Designing a minibinder against odorant-binding protein 50d

The target was odorant-binding protein 50d from the melanogaster group of fruit flies: MSDLSTLLLLLIMPPFLAADPDCSQRPDITSLKNCCRLPYLNLTSYNSQCGQYLVNGAHITPCSFECIFTAAKVLNGTSLITENVEKMLLPMLDSQEFVQVYVDGFNYCSGQEQAMVKSLKRRRMPTVGKCSSMAVMYGLCSHRYVYRNCPDSIWSKTAGCNDAREFSIHCEDKLTG

The starting design was a 76-residue minibinder with three helices: MEELVEQNKKDMEEIFDEMAENAKEDPDDEDLLSEEEVEYLRNEFKKNIDKFAKNPQDLFFLFLYFIYKLVYKDPQ

Co-folded model of the target and the binder:
């Protein structure tokens, strides 16, 4: 029968047990939203140009993002015009730190253009108002990048958040964030 | 304000359901999620939506978290 001392030695000695999170135990999604304290996106600077797509607080549609990206001159067909992204983000975000991590995200996502085009064709995304889904796909891609690359200054350093980050890194299941 | 919250909830549920059904329309494409994976994502979204719907930004986070997994396969 193992005693408490033997159990403690097993917990601290075998690093492969500590290095492999249980990928069958998904983090609570409520905890995930609080781990990276991302700011509220302020889209009101686009109300005059895109307000018809921003009513009722429903901001995440192919049409709202296409309108915003076109107004900000960051979209040309399926291509992201990355040199204009910072200017688009400045009125949306309160902090240059958040602007920079999103800029990094959009730069990464611009390299994923062909993968996005392929994905949209395969999944046969619904055509809402005849708007392209490319802008919203860039927004989704950049948000995921920002969450996975959350600056340490805004990362909640709780055990739960650190465990969730380790789960995301080590579990290859596409159903985790 | 409560009426706006309920309308936003309904709109996002409808969009999510339509996208989930579209994700199943070509089950022979091995790059797509399986029907079991799609149903898992739909069920998790619906299970959590009432907790998140009171605050539009929380609803937005929930929607992004699940819809990204439905639509985009990260090639990393």
């Amino acid at each position: 029968m193992s005693d408490l001392s033997t159990l403690l030695l097993l917990l601290i000695m075998p690093p492969f047990l500590a290095a492999d999170p249980d990928c069958s135990q998904r983090p609570d999604i409520t905890s995930l939203k609080n781990c990276c304290r991302l700011p509220y996106l302020n889209l009101t600077s686009y109300n005059s140009q895109c307000g018809q797509y921003l009513v009722n607080g429903a901001h995440i549609t192919p049409c709202s993002f296409e309108c915003i990206f076109t107004a900000a001159k960051v979209l040309n067909g399926t291509s992201l015009i990355t040199e204009n992204v910072e200017k688009m983000l400045l009125p949306m975000l309160d902090s240059q730190e958040f602007v920079q991590v999103y800029v990094d995200g959009f730069n990464y996502c611009s390299g994923q253009e062909q993968a996005m085009v392929k994905s949209l064709k395969r999944r046969r995304m619904p055509t809402v108002g005849k708007c392209s889904s490319m802008a919203v796909m860039y927004g989704l891609c950049s948000h995921r990048y920002v969450y996975r690359n959350c600056p340490d200054s805004i990362w909640s350093k709780t055990a739960g958040c650190n465990d969730a980050r380790e789960f995301s890194i080590h579990c290859e299941d596409k159903l985790t964030g | 304000m409560e009426e706006l919250v309920e309308q936003n909830k309904k709109d996002m549920e409808e969009i999510f359901d339509e996208m989930a059904e579209n994700a199943k329309e070509d089950p022979d494409d091995e790059d797509l999620l399986s029907e079991e994976e799609v149903e898992y994502l739909r069920n998790e979204f619906k299970k959590n939506i009432d907790k998140f719907a009171k605050n539009p930004q929380d609803l937005f986070f929930l929607f992004l978290y699940f819809i990204y997994k439905l639509v985009y396969k990260d090639p990393q």

The site on the target combined hydrophobic residues, including Ile29, Ile60, Met125, Met137 and Leu140, with basic ones such as Lys33, Arg122, Arg123 and Arg144. The binder met it mainly with its third helix. All structures and outcomes were computed, not measured, with each effect judged by comparing predicted interfaces.

Trial 1 changed the binder's Leu32 to Ser, Phe52 to Asn, Phe60 to Tyr and Val71 to Lys. On the target, Leu32 had touched Arg123, Phe52 had covered Ile29, Thr30 and Lys33, and Phe60 had met Ile60. Val71 had rested on Met125 and Met137, with backbone hydrogen bonds to Ser119 and Arg123. Predicted affinity fell, and no reliable binding arrangement emerged. Making several hydrophobic contacts more polar at once was probably costly.

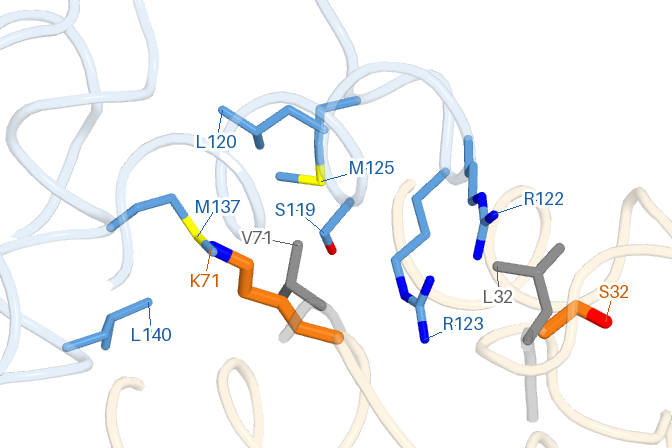
Val71 to Lys and Leu32 to Ser, overlaid on the earlier pose near target Arg123, Met125 and Met137, with old side chains gray, new ones orange and target residues blue. The close-ups each come from a single predicted structure, whose polar contacts are dashed; a bond that most other predictions lack is treated as absent in the text.

In trial 2, binder Asp29, which formed a salt bridge with target Arg122, went to Thr, and Val71, beside the target's methionines, to Phe. Predicted affinity was essentially unchanged, and the starting design stayed. Thr29 made no lasting contact, while Phe71 lay against target Arg123 and Met125. Either the bridge was dispensable or the changes offset each other.

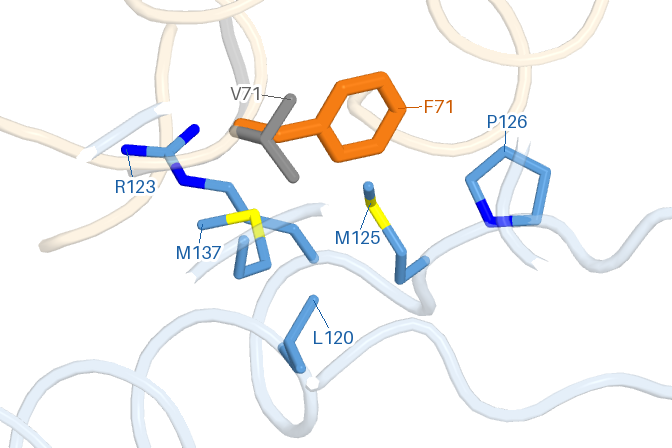
Val71 to Phe, with target Arg123, Met125 and Met137.

Trial 3 took binder Lys73 to Gln and Gln76 to Asn. The lysine had grazed target Arg123, and the glutamine had hydrogen bonded to target Tyr108. The calculation favored the pair, which was carried forward. Asn76 stayed against Tyr108 and made a backbone hydrogen bond with target Arg144, while Gln73 brushed target Lys174. Removing a positive charge near basic residues may have helped, though neither substitution was tested alone.

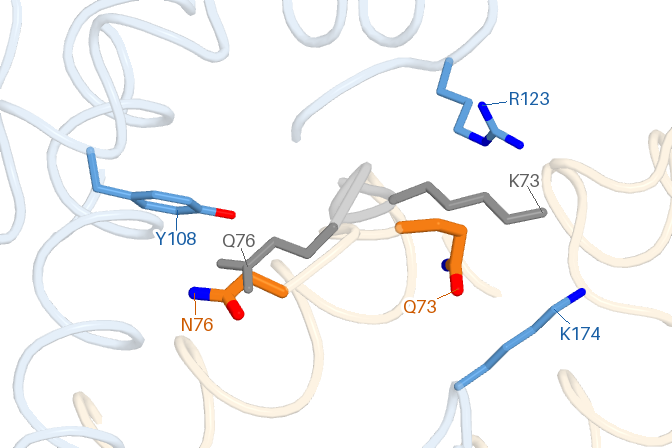
Gln76 to Asn and Lys73 to Gln, with target Tyr108, Arg123 and Lys174.

Trial 4 changed binder Asp29 to Lys and Tyr68 to Arg. Asp29 had paired with target Arg122, and Tyr68 had lain across target Met137, Leu140, Cys141 and Arg144. The result was a predicted loss. Lys29 found no steady partner. Arg68 reached target Asp173 but sat close to the like-charged Arg144 and gave up the ring's hydrophobic contacts, probably a poor exchange.

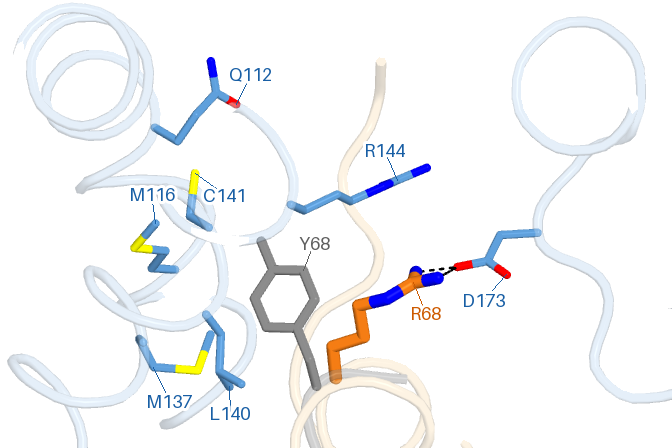
Tyr68 to Arg, with target Met137, Leu140, Arg144 and Asp173.

In trial 5, binder Leu4, then without a steady target contact, went to Gln, and Leu62, which only skimmed target Ile29, to Ile. Predicted affinity fell sharply, with no dependable pose. The contacts did not explain this, although β-branched isoleucine suits a helix less well than leucine does.

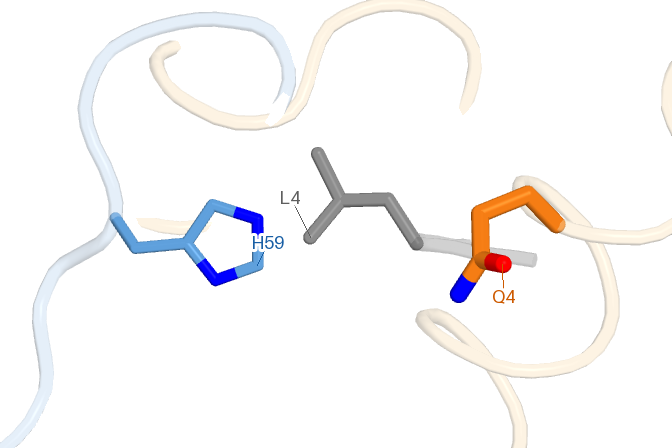
Leu4 to Gln, overlaid on the earlier pose near target His59.

Trial 6 changed binder Leu64 to Phe and Asp74 to Glu. Leu64 had touched target Leu140 and His143, while Asp74 had a hydrogen bond to target Tyr108 and a salt bridge to Arg144. A large predicted gain made this the best design so far. The binder shifted, and Phe64 added target Ile60 and Gly139 to the leucine's contacts. Glu74 had no steady partner, but the first helix now met target Val55 and Ala58. The ring plausibly filled room left by the glycine, although the two substitutions were never separated.

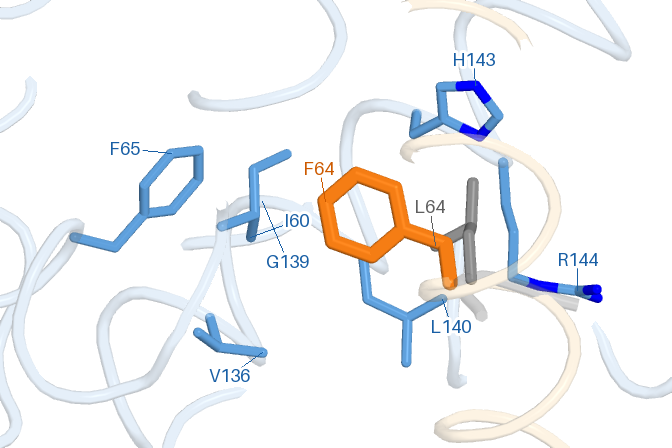
Leu64 to Phe, with target Ile60, Phe65, Gly139, Leu140 and His143.

Trial 7 changed binder Gln7 to Val, Asn8 to Val, Asp11 to Ala and Phe60 to Leu. The first three had touched target His59, Asp11 through a hydrogen bond, and Phe60 had met target Leu41, Ala58 and Ile60. Predicted affinity rose, and all four were kept. Val8 and Leu60 settled against target Ile60, with Leu60 also reaching target Phe65, while Val7 and Ala11 made only glancing contacts. Binder Leu4 and Leu59 joined in around Ile60, suggesting that this loop suited a hydrophobic cover.

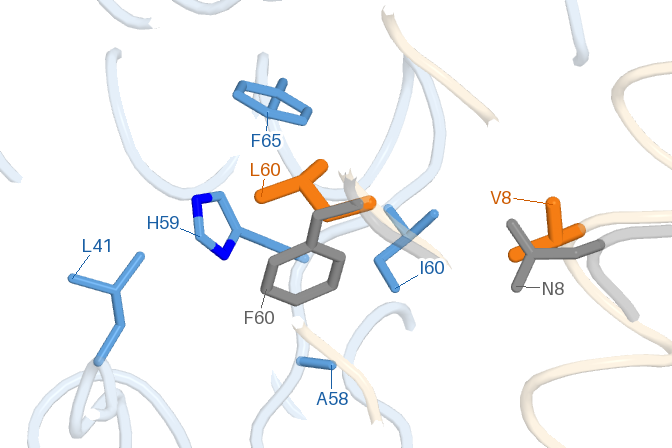
Phe60 to Leu and Asn8 to Val, with target Ala58, His59, Ile60 and Phe65.

Trial 8 changed binder Glu18 to Gln and Phe52 to Gln. Glu18 had leaned on target Pro126, and Phe52 on target Ile29, Thr30 and Lys33. Predicted affinity held about level, so neither was adopted. Gln18 still met Pro126, and Gln52 retained Thr30 and Lys33. Binder Leu62 and Phe66 took over contact with Ile29, perhaps making up for the missing ring.

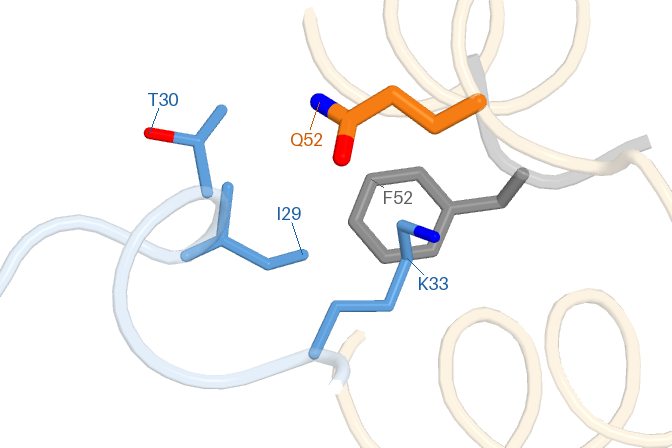
Phe52 to Gln, with target Ile29, Thr30 and Lys33.

Trial 9 took binder Leu32 to Gln, Asp58 to Pro, Leu60 to Phe and Tyr68 to Trp. On the target, Leu32 had touched Arg123 and Arg124, Asp58 had paired with Lys33, Leu60 had met Ile60 and Phe65, and Tyr68 had spanned Leu140, Arg144, Glu172 and Leu175. The calculation strongly disfavored the set and gave no trustworthy complex. Proline could have disturbed the third helix, and the larger rings might have crowded the interface, but no single cause was isolated.

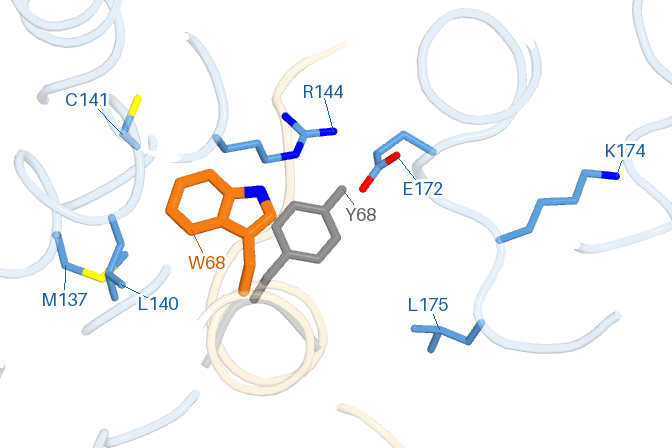
Tyr68 to Trp, with target Leu140, Arg144, Glu172 and Leu175.

In trial 10, binder Phe63, against target Ile60 and Val136, went to Gln, and Tyr68, stretching from target Leu140 to Leu175, to Val. The predicted loss was large. Gln63 hydrogen bonded to the backbone of Ile60 but lost Val136, and Val68 reached only Leu140. Binder Leu4 and Val8 also left Ile60. A new hydrogen bond apparently could not replace the broad packing of two rings.

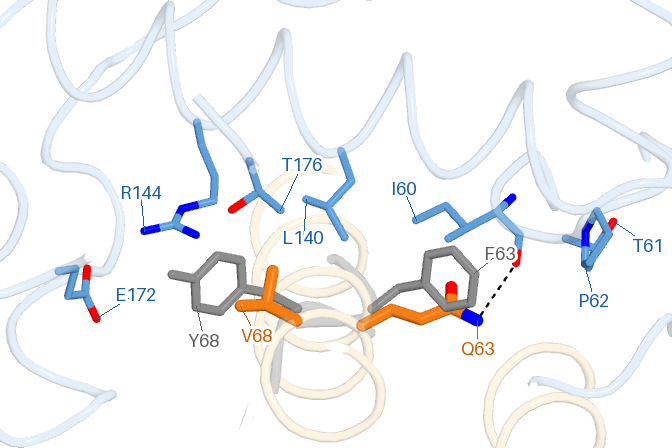
Tyr68 to Val and Phe63 to Gln, with target Ile60, Leu140, Arg144 and Glu172.

Trial 11 changed binder Asp31 to Asn, Pro56 to Arg, Phe63 to Gly and Phe66 to Arg. On the target, Asp31 had touched Arg122 and made a backbone hydrogen bond with Arg123, and Phe63 had covered Ile60 and Val136. Pro56 had grazed Ala58 and Ile60, and Phe66 had grazed Ile29. Predicted affinity fell steeply, leaving the binder's placement uncertain. Glycine probably cost both packing and helix stability, and added positive charge may have suited this basic site poorly.

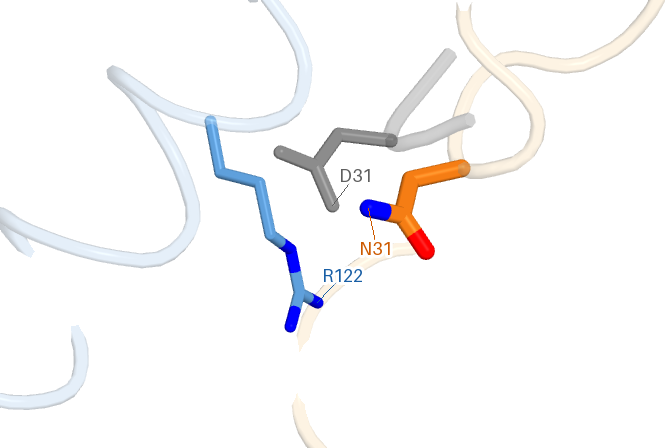
Asp31 to Asn, overlaid on the earlier pose beside target Arg122.

Trial 12 changed binder Ala11 to Leu, Phe52 to Tyr, Lys69 to Leu and Tyr72 to Arg. On the target, Ala11 had brushed Thr61 and Val128, Phe52 had covered Ile29, Thr30 and Lys33, Lys69 had sat near Arg26, and Tyr72 had met Ser119, Met137 and Leu175. The combination was disfavored by the calculation. Leu11 packed against target Pro62 and Val128, Tyr52 hydrogen bonded to the backbone of Ile29, and Leu69 rested on Arg26. Arg72, however, brought positive charge back beside Arg26 and lost the tyrosine's packing, which may have outweighed the rest.

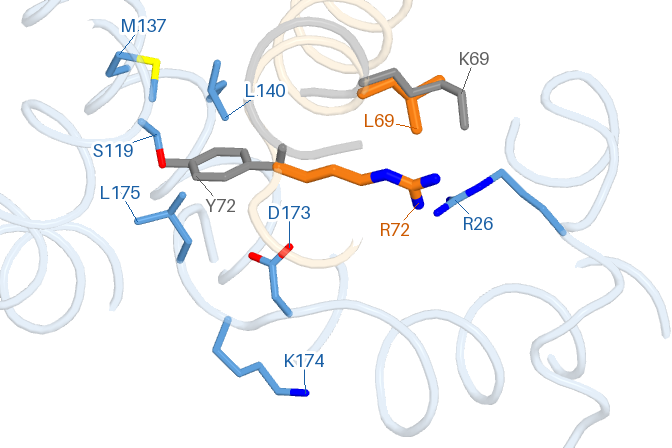
Tyr72 to Arg and Lys69 to Leu, with target Arg26, Ser119, Met137 and Leu175.

In trial 13, binder Leu32, lying along target Arg123 and Arg124, went to Ala, and Leu59, against target Ile60, to Phe. A large predicted loss followed. Ala32 scarcely reached Arg123, Phe59 held no steady contact, and the binder shifted, drawing its Leu4 away from target Val55 and Ile60. Both leucines may have helped seat the binder, Leu32 by packing on the arginines' hydrocarbon stems.

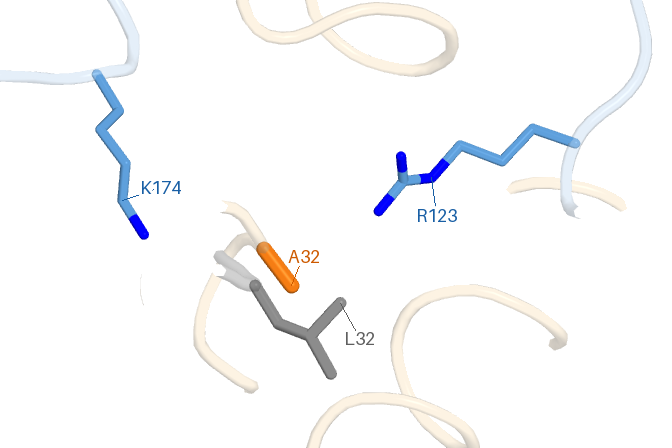
Leu32 to Ala, with the old binder overlaid on the new pose near target Arg123 and Lys174.

Trial 14 changed binder Met1 to Thr and Ile67 to Tyr. Met1 had skimmed target Asn56, and Ile67 had lightly touched target Met125, Val136, Met137 and Leu140. Predicted affinity fell. Thr1 remained peripheral, while Tyr67 pressed against Met125, Val136 and Met137 and hydrogen bonded to target Ser133. Yet binder Ile15, Glu18 and Met19 all lost target Pro126, suggesting that the ring wedged this loop away from the first helix.

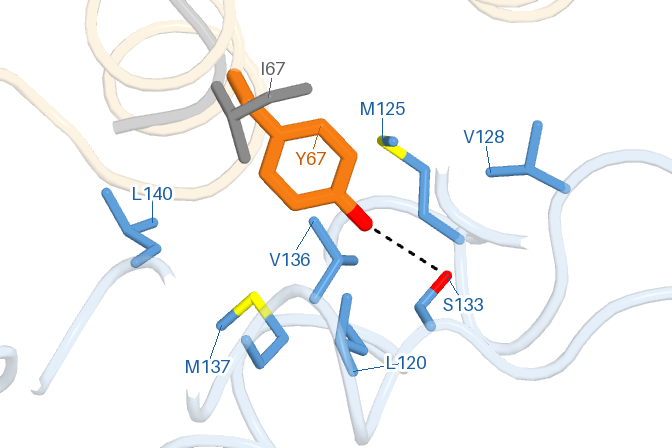
Ile67 to Tyr, with target Met125, Ser133, Val136 and Met137.

Trial 15 took binder Tyr65 to Phe and Leu70 to Arg. Tyr65 had rested on target Ile29 and Leu32, and Leu70 on target Met125, with a backbone hydrogen bond to Arg123. The calculation strongly disfavored the pair, and no convincing pose remained. An arginine beside the target's run of arginines was a plausible cause, though the missing hydroxyl could also have mattered.

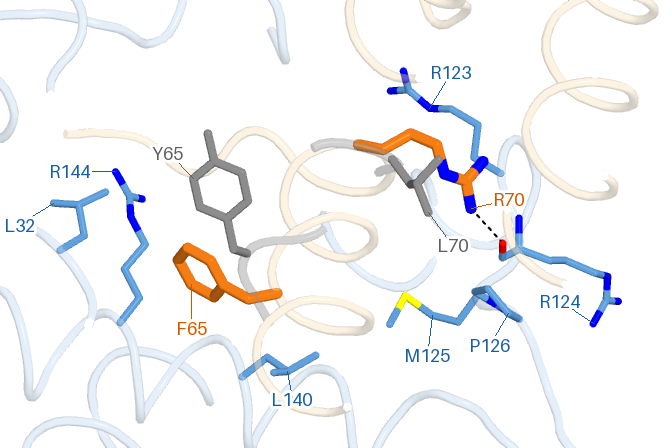
Tyr65 to Phe and Leu70 to Arg, overlaid on the earlier pose near target Leu32, Arg123 and Met125.

The best design overall came from trial 7 and also carried the substitutions of trials 3 and 6. Its interface was confidently modelled, with predicted affinity far above that of the start: MEELVEVVKKAMEEIFDEMAENAKEDPDDEDLLSEEEVEYLRNEFKKNIDKFAKNPQDLLFLFFYFIYKLVYQEPN

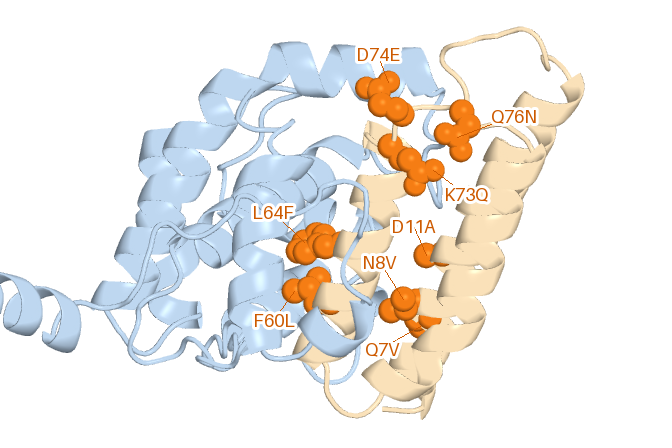
The final complex, with the target pale blue, the binder pale orange and side chains that differ from the start as orange spheres.

The predictions favored a broad hydrophobic face on the binder's third helix. It held Phe64 over target Gly139, Leu140 and His143, with aromatic rings also at binder positions 61, 63, 65, 68 and 72. Target Ile60 was best covered by aliphatic side chains at binder positions 4, 8, 59 and 60. Binder Ile67, Leu70 and Val71 suited the region around target Met125, Leu32 lay along the target's arginines, and Asp26, Asp29 and Asp58 paired with target Arg124 and Lys33. Binder positions 18 and 52 tolerated glutamine.

The calculation disfavored designs that added positive charge near the target's arginines, shrank Leu32, removed central rings, added bulk at position 67, or put proline or glycine in the third helix. Because substitutions always came in groups, these predicted preferences were firmer as a pattern than for any single position.